# Binder contacts on a mixed greasy and charged face of a metallopeptidase

The target was a metallopeptidase, possibly a single domain of a longer protein. Its binding site posed a mixed chemical problem: exposed aromatic and aliphatic side chains needed cover from water, while charged residues and open backbone positions among them needed polar partners. The binder was a 93-residue helical minibinder. Every structure and every change in binding described here was computed by a model; none was observed in an experiment.

Target sequence: MRSEKAPDVQVMLDDVLARTSLRHVISPRIICMRSFGARANAYARIWSLPAIWREALEINPFYVIEVLTENYDPLPEERKKKVLIHELLHIPKRFSGGLVPHVCAGKKIDARAVEKIYREYLEGL

Starting binder sequence: SEEEEEERLRRRFRALFDSEDNYPEIISSFRAMGPFLYHLIEYAEREGSGGSGSEESREFRREFQSMRLPMRVMSEIIEEVEEEYREERRRRQ

Folding the sequences together gives this model.
């Protein structure tokens, strides 16, 4: 797998964060990357360092959002934004460096949750 | 000195592998994130600590400015640990 920074994704992500209720997300600490030749069945992935690594390397919490170029780039812009919103919903309210699973304490990261945030984005215009 | 800091890092990072239960997860997580961390290091080195952006952005870059040595040391230790596992497996056969 080969990867590089994704400035186009970074701009879109920052725009989404500016226009939605995801205020706990510290945008300078979210790094958007793109990968090539990935064989995963996903449009994007979110990464964090486990706490043991962050302690060893003395790094405060941060996240990487990776788009899988071959799967992500063909999407219409609305779908691209929804993909990014989905990944952002994995970031806990404390911005702690962990990740919220798809189902946690009776709550889901699903299409309904994504649509709610996307409506906020549209109305923030 | 760099030699003293390298030795300190080797001792600290080697201790992560004291428990066999942690090896696969530790190595997997480093490999998954490694390429991304190197890109961040390159970015921080190019932009410097006093570059453009918010104070949070500058703080983030400062965290990565001296990370090349830690990343190299960790990569070397991971290779050593994996070789130890391969040698141990051969002895059991």
């Amino acid at each position: 797998m080969r990867s590089e920074k994704a400035p186009d994704v970074q701009v879109m992500l920052d725009d989404v964060l500016a226009r939605t209720s995801l205020r706990h997300v510290i945008s300078p600490r979210i790094i958007c990357m793109r990968s090539f030749g990935a064989r995963a069945n996903a449009y994007a992935r979110i990464w964090s360092l486990p706490a043991i690594w962050r302690e060893a390397l003395e790094i405060n919490p941060f996240y990487v959002i990776e788009v899988l170029t071959e799967n992500y780039d063909p999407l219409p812009e609305e779908r691209k934004k929804k993909v990014l919103i989905h990944e952002l919903l994995h970031i806990p309210k404390r911005f702690s460096g962990g990740l919220v699973p798809h189902v946690c304490a009776g709550k889901k990261i699903d299409a309904r949750a994504v649509e709610k945030i996307y409506r906020e984005y549209l109305e923030g215009l | 000195s760099e030699e003293e800091e390298e030795e300190r890092l080797r001792r600290r990072f080697r201790a992560l592998f004291d428990s066999e239960d942690n090896y696969p997860e530790i190595i997997s997580s480093f490999r998954a994130m490694g390429p991304f961390l190197y890109h961040l290091i390159e970015y921080a080195e190019r932009e410097g600590s006093g570059g453009s952006g918010s104070e949070e952005s500058r703080e983030f870059r400062r965290e990565f400015q001296s990370m090349r040595l830690p990343m190299r040391v960790m990569s070397e230790i991971i290779e050593e640990v994996e070789e130890e596992y391969r040698e141990e497996r051969r002895r059991r056969q």

In the starting model, binder helix 2 ran over the target's W47, W53 and F62, helix 3 met R29, N60 and F62, and helices 1 and 4 covered I52, A56, L57 and I59. Each mutation below was made on the template, meaning the best design so far.

## Helices 1, 3 and 4 around A56, L57 and I59

Trial 1 was L16A. On helix 1 of the binder, L16 rested against the target's I52 and A56. The interaction made by the L16A variant was predicted to keep the strength of the template, which stayed unchanged. A16 still reached I52 but not A56. The lost contact was presumably a minor one in this background.

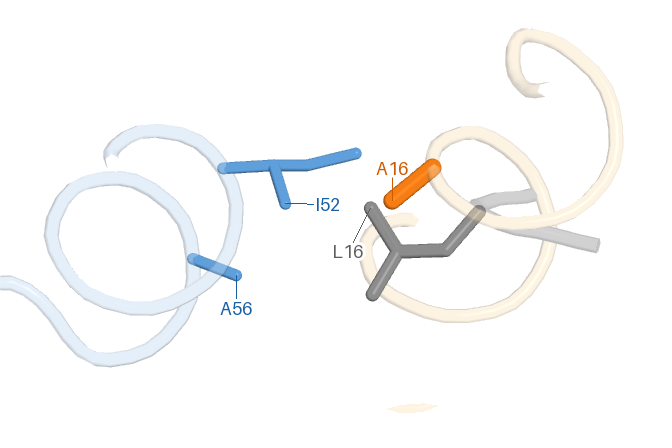
Close-up of L16A, with the old side chain in gray, the new one in orange and the target's I52 and A56 in blue. The close-ups each come from a single predicted structure, whose polar contacts are dashed; the text goes by what most predictions agree on, which may be fewer bonds.

Trial 2 was M67L. On helix 4, M67 lay against the target's L57 and I59. Against the target, the M67L variant was predicted to perform better than the template, and it became the new template. L67 met the same two residues, so the contacts do not explain the gain. Leucine's more compact, branched shape may have suited this greasy patch.

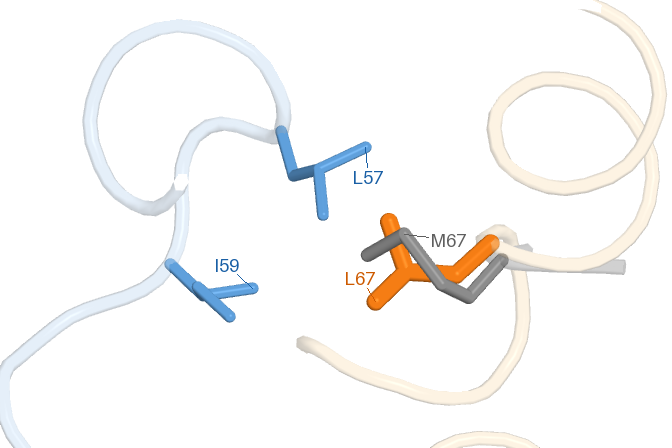
Close-up of M67L, with the target's L57 and I59.

Trial 3 was F64H. On helix 3, F64 covered the target's I59 and F62. Following F64H, predicted binding was greatly reduced, and the template was kept. H64 had only marginal contact with both residues, and a new salt bridge between the binder's R8 and the target's E58 did not make up for it. The likely reason is that histidine is smaller and more polar than phenylalanine.

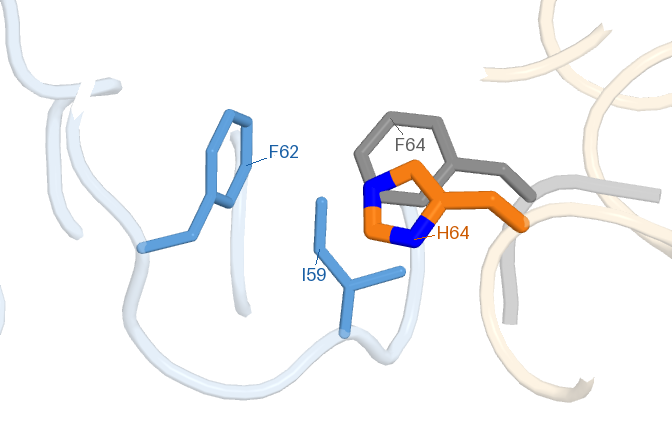
Close-up of F64H, with the target's I59 and F62.

## Helix 2 across W53, F62 and the strands

Trial 4 was L37A. Midway along helix 2, L37 sat against the target's F62. In terms of binding the target, L37A presumably made the binder far inferior to the template, which was retained. A37 had no lasting contact with the target, and the neighboring M33 also lost F62. Alanine was probably too small to cover the aromatic ring.

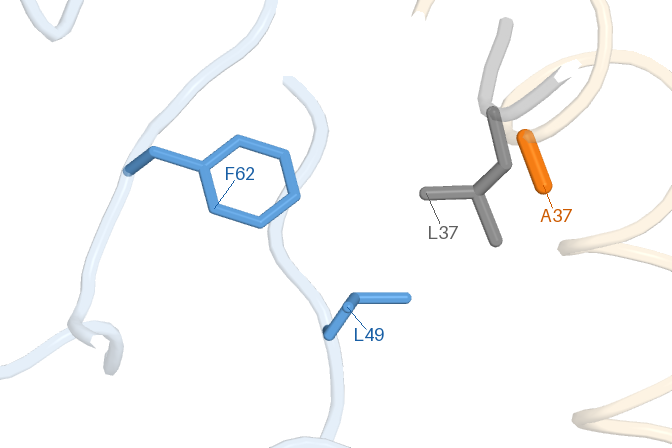
Close-up of L37A, with the target's L49 and F62.

Trial 5 was S29V. Also on helix 2, S29 touched the target's P50 and hydrogen-bonded to W53. The interaction made by the S29V variant was predicted to be about as strong as the template's, so the template did not change. V29 kept P50 but lost the hydrogen bond, as valine's side chain has no polar group. Its added greasy surface may have offset that loss.

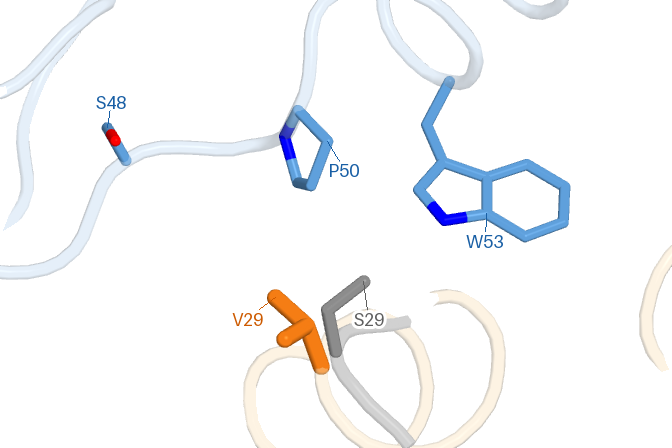
Close-up of S29V, with the target's S48, P50 and W53.

Trial 6 was L37F, at the position beside F62 already tested with alanine. Against the target, the L37F variant was predicted to perform worse than the template, which was carried forward. F37 reached more of the target, touching L49, L57, I59 and F62, yet the binder's I26 lost I52 and its L67 lost L57. The larger ring may have crowded its neighbors, just as alanine seemed to leave too much space.

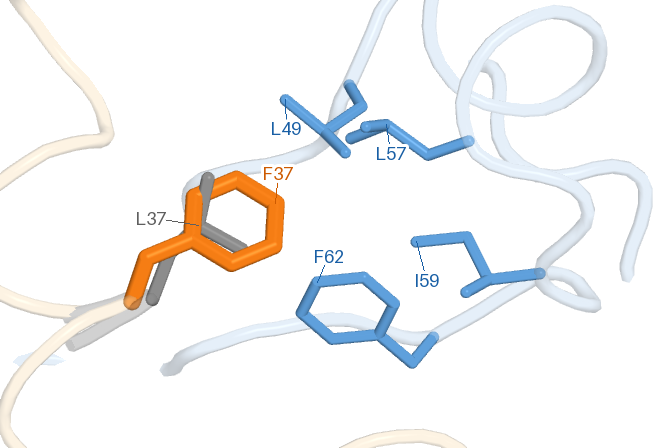
Close-up of L37F, with the target's L49, L57, I59 and F62.

Trial 7 was F36P. Next to L37, F36 filled a pocket formed by the target's M33, W47, V64 and E66. Following F36P, predicted binding fell sharply, and the template stood. P36 made no lasting contact with any of the four. Proline lacks the aromatic ring that had filled this space, which probably accounts for much of the loss.

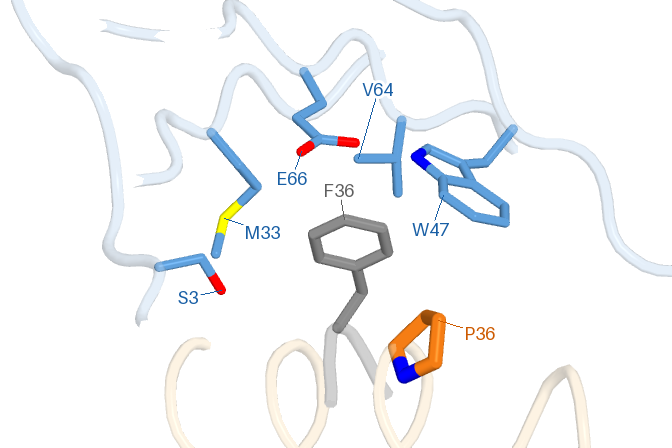
Close-up of F36P, with the target's S3, M33, W47, V64 and E66.

## The loop before helix 3 and the far end of helix 2

Trial 8 was S54M. S54 lay in the loop leading into helix 3, at the margin of the target's P28. In terms of binding the target, S54M presumably made the binder far inferior to the template, which was kept. M54 did not hold on to P28, but so slight a contact cannot explain so large a drop. The binder's E56 also lost its packing against I26 and R29, so the bulkier side chain may have disturbed the start of helix 3.

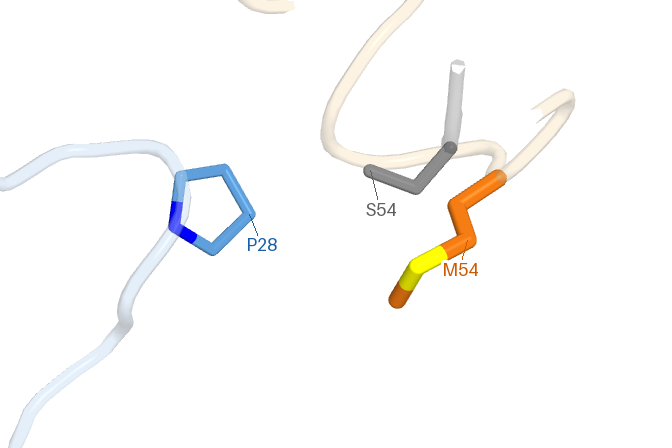
Close-up of S54M, with the target's P28.

Trial 9 was Y43D. Near the end of helix 2, Y43 had only a slight contact with the target's K5. The interaction made by the Y43D variant was predicted to match the template in strength, and the template was unchanged. D43 formed a salt bridge with K5, as expected of opposite charges. The pair may have added little because water can also satisfy an exposed lysine.

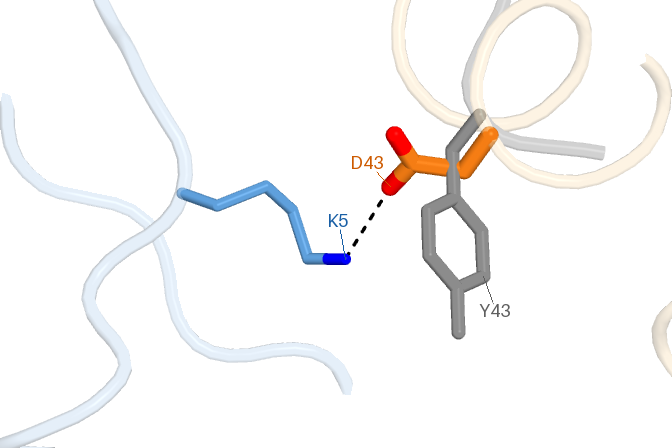
Close-up of Y43D, with the target's K5.

## Helices 1 and 2 around I52 and W53

Trial 10 was L16A again, now with L67 in the template. Here L16 touched the target's I52 but not A56. Against the target, the L16A variant was predicted to perform worse than the template, which was retained. A16 still met I52, while the binder's L67 lost L57. Alanine offers less greasy surface, and that may have mattered more in this background than in the starting one.

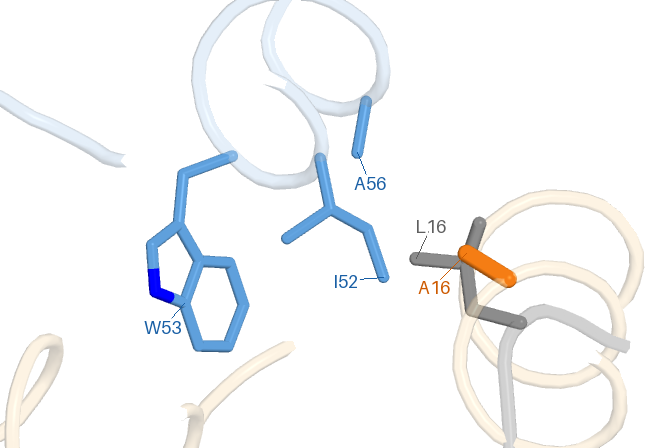
Close-up of L16A in trial 10, with the target's I52, W53 and A56.

Trial 11 was I26F. On helix 2, I26 lay against the target's I52 and W53, and its backbone hydrogen-bonded to W53. Following I26F, predicted binding was essentially unaltered, so the template remained. F26 preserved all of these contacts. Both side chains are large and greasy, which probably made them interchangeable here.

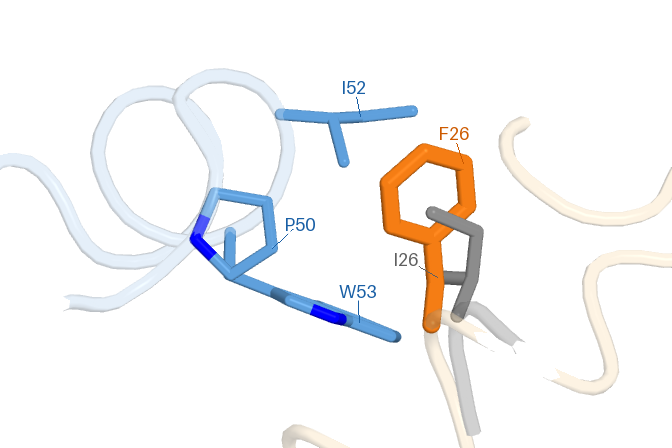
Close-up of I26F, with the target's P50, I52 and W53.

Trial 12 was E20M. At the start of helix 2, E20 rested against the target's I52. In terms of binding the target, E20M presumably left the binder on par with the template, which was not replaced. M20 only grazed I52, while the binder's M71 gained L57 and its L37 gained L49. Those gains may have balanced the weaker contact, though the model does not settle the point.

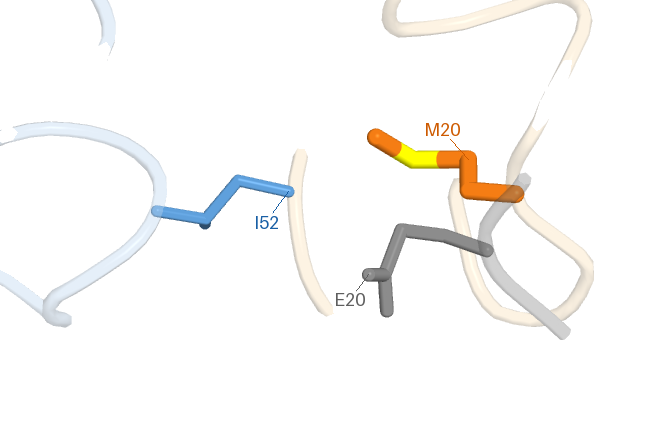
Close-up of E20M, with the target's I52.

Trial 13 was F30Y. On helix 2, F30 lay against the target's W53. The interaction made by the F30Y variant was predicted to gain strength over the template, and this variant became the new template. Y30 kept W53. Nearby, the binder's N22 gained I52 and E25 gained I52 and P50, while S29 lost its hydrogen bond to W53 and L37 lost F62. Tyrosine retains the aromatic ring and adds a polar hydroxyl, but no new contact from Y30 itself explains the gain.

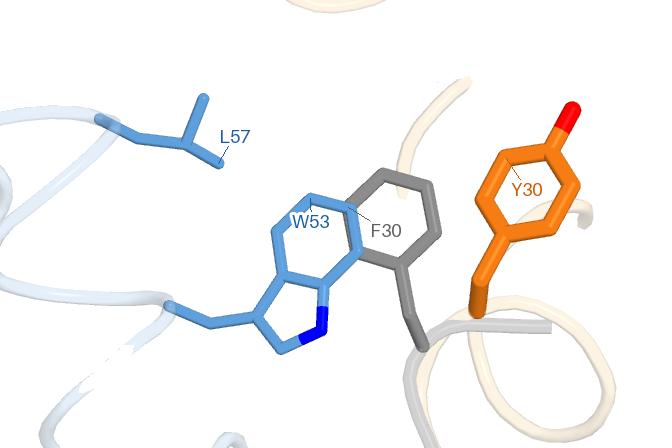
Close-up of F30Y, with the target's W53 and L57.

## Helix 3 against R29, I31, I59 and F62

Trial 14 was F60Y. On helix 3, F60 covered the target's I31 and F62. Against the target, the F60Y variant was predicted to perform far worse than the template, which was kept. Y60 lost both residues and only brushed P28, and the binder's E56 lost its packing against I26, P28 and R29. The added hydroxyl was probably a poor match for so greasy a spot.

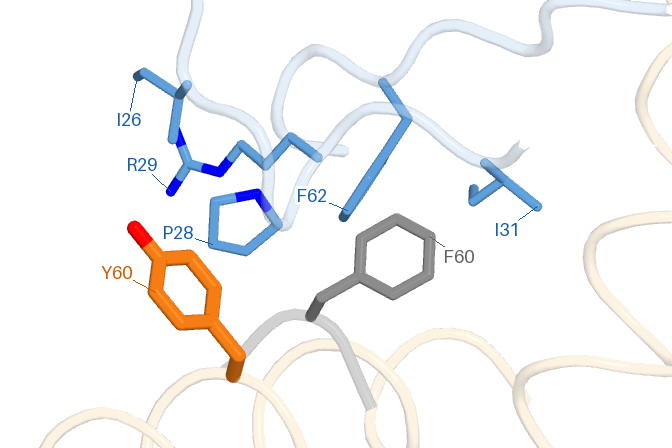
Close-up of F60Y, with the target's I26, P28, R29, I31 and F62.

Trial 15 was E56P. Near the start of helix 3, E56 touched the target's I26, P28 and R29 and formed a salt bridge with R29. Following E56P, predicted binding was severely reduced, and the template stayed in place. P56 had no lasting contact with the target. Proline carries no charge to pair with R29, a likely part of the loss.

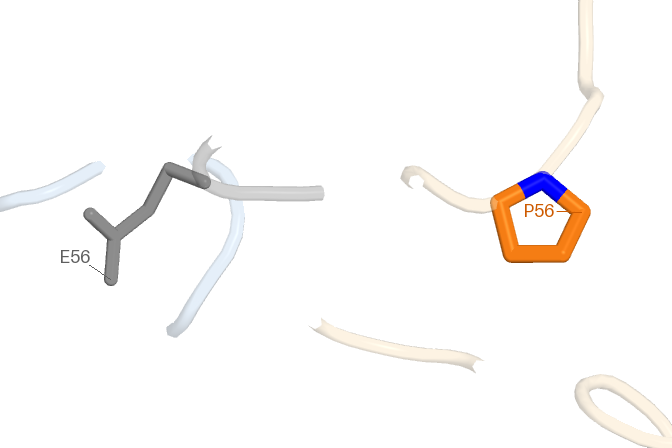
Close-up of E56P, with the old binder laid onto the new pose and no target residue close enough to be drawn.

Trial 16 was F64Y, at the helix 3 position that covered the target's I59 and F62. In terms of binding the target, F64Y presumably made the binder far inferior to the template, which was retained. Y64 kept F62 but lost I59, and the binder's E63 lost both I59 and its hydrogen bond to the backbone of N60. As with histidine, a more polar ring seemed ill suited to this position.

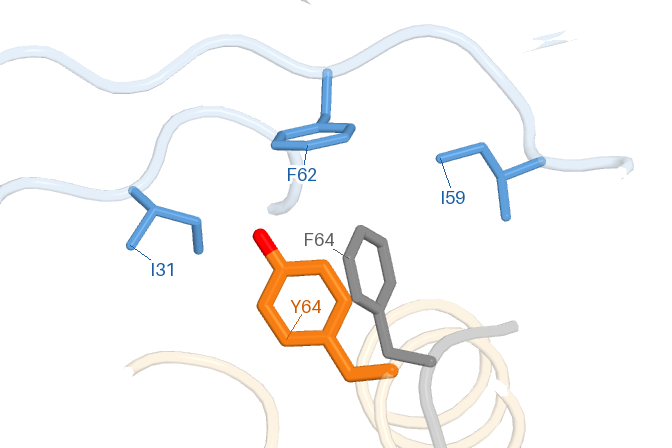
Close-up of F64Y, with the target's I31, I59 and F62.

## The final design

The best design combined M67L and F30Y, and was predicted to bind far better than the starting binder.

Final binder sequence: SEEEEEERLRRRFRALFDSEDNYPEIISSYRAMGPFLYHLIEYAEREGSGGSGSEESREFRREFQSLRLPMRVMSEIIEEVEEEYREERRRRQ

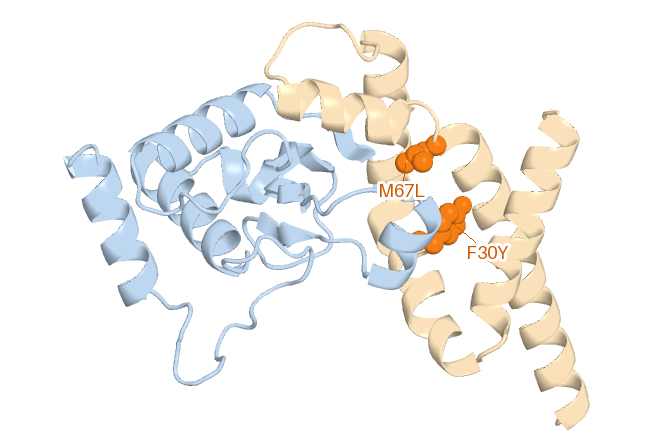
The whole final complex, with the target in pale blue, the binder in pale orange and the side chains that differ from the start as orange spheres.

## What this target wants from a binder

The predictions favor a greasy core on helices 2 and 3. Phenylalanine was favored over proline at 36, and over tyrosine at 60; at 64 it was favored over both histidine and tyrosine. Position 37 favored leucine, with alanine too small and phenylalanine apparently too large. Leucine at 67 and tyrosine at 30 were each predicted to help on their own, though their contacts do not show why.

Around this core, the predictions favor a negative charge at 56 facing the target's R29, and a small residue at 54, though each position was tested with only one replacement. Position 16 gave a mixed answer: alanine was tolerated in the starting design but not once L67 was present, so leucine is the safer choice. Positions 20, 26, 29 and 43 tolerated the single changes tried there.

What the predictions advise against is adding polarity where phenylalanine covers I31, I59 and F62, placing proline at 36 or 56, and judging a mutation by its contact count alone. L37F touched more of the target and was still predicted to bind less well.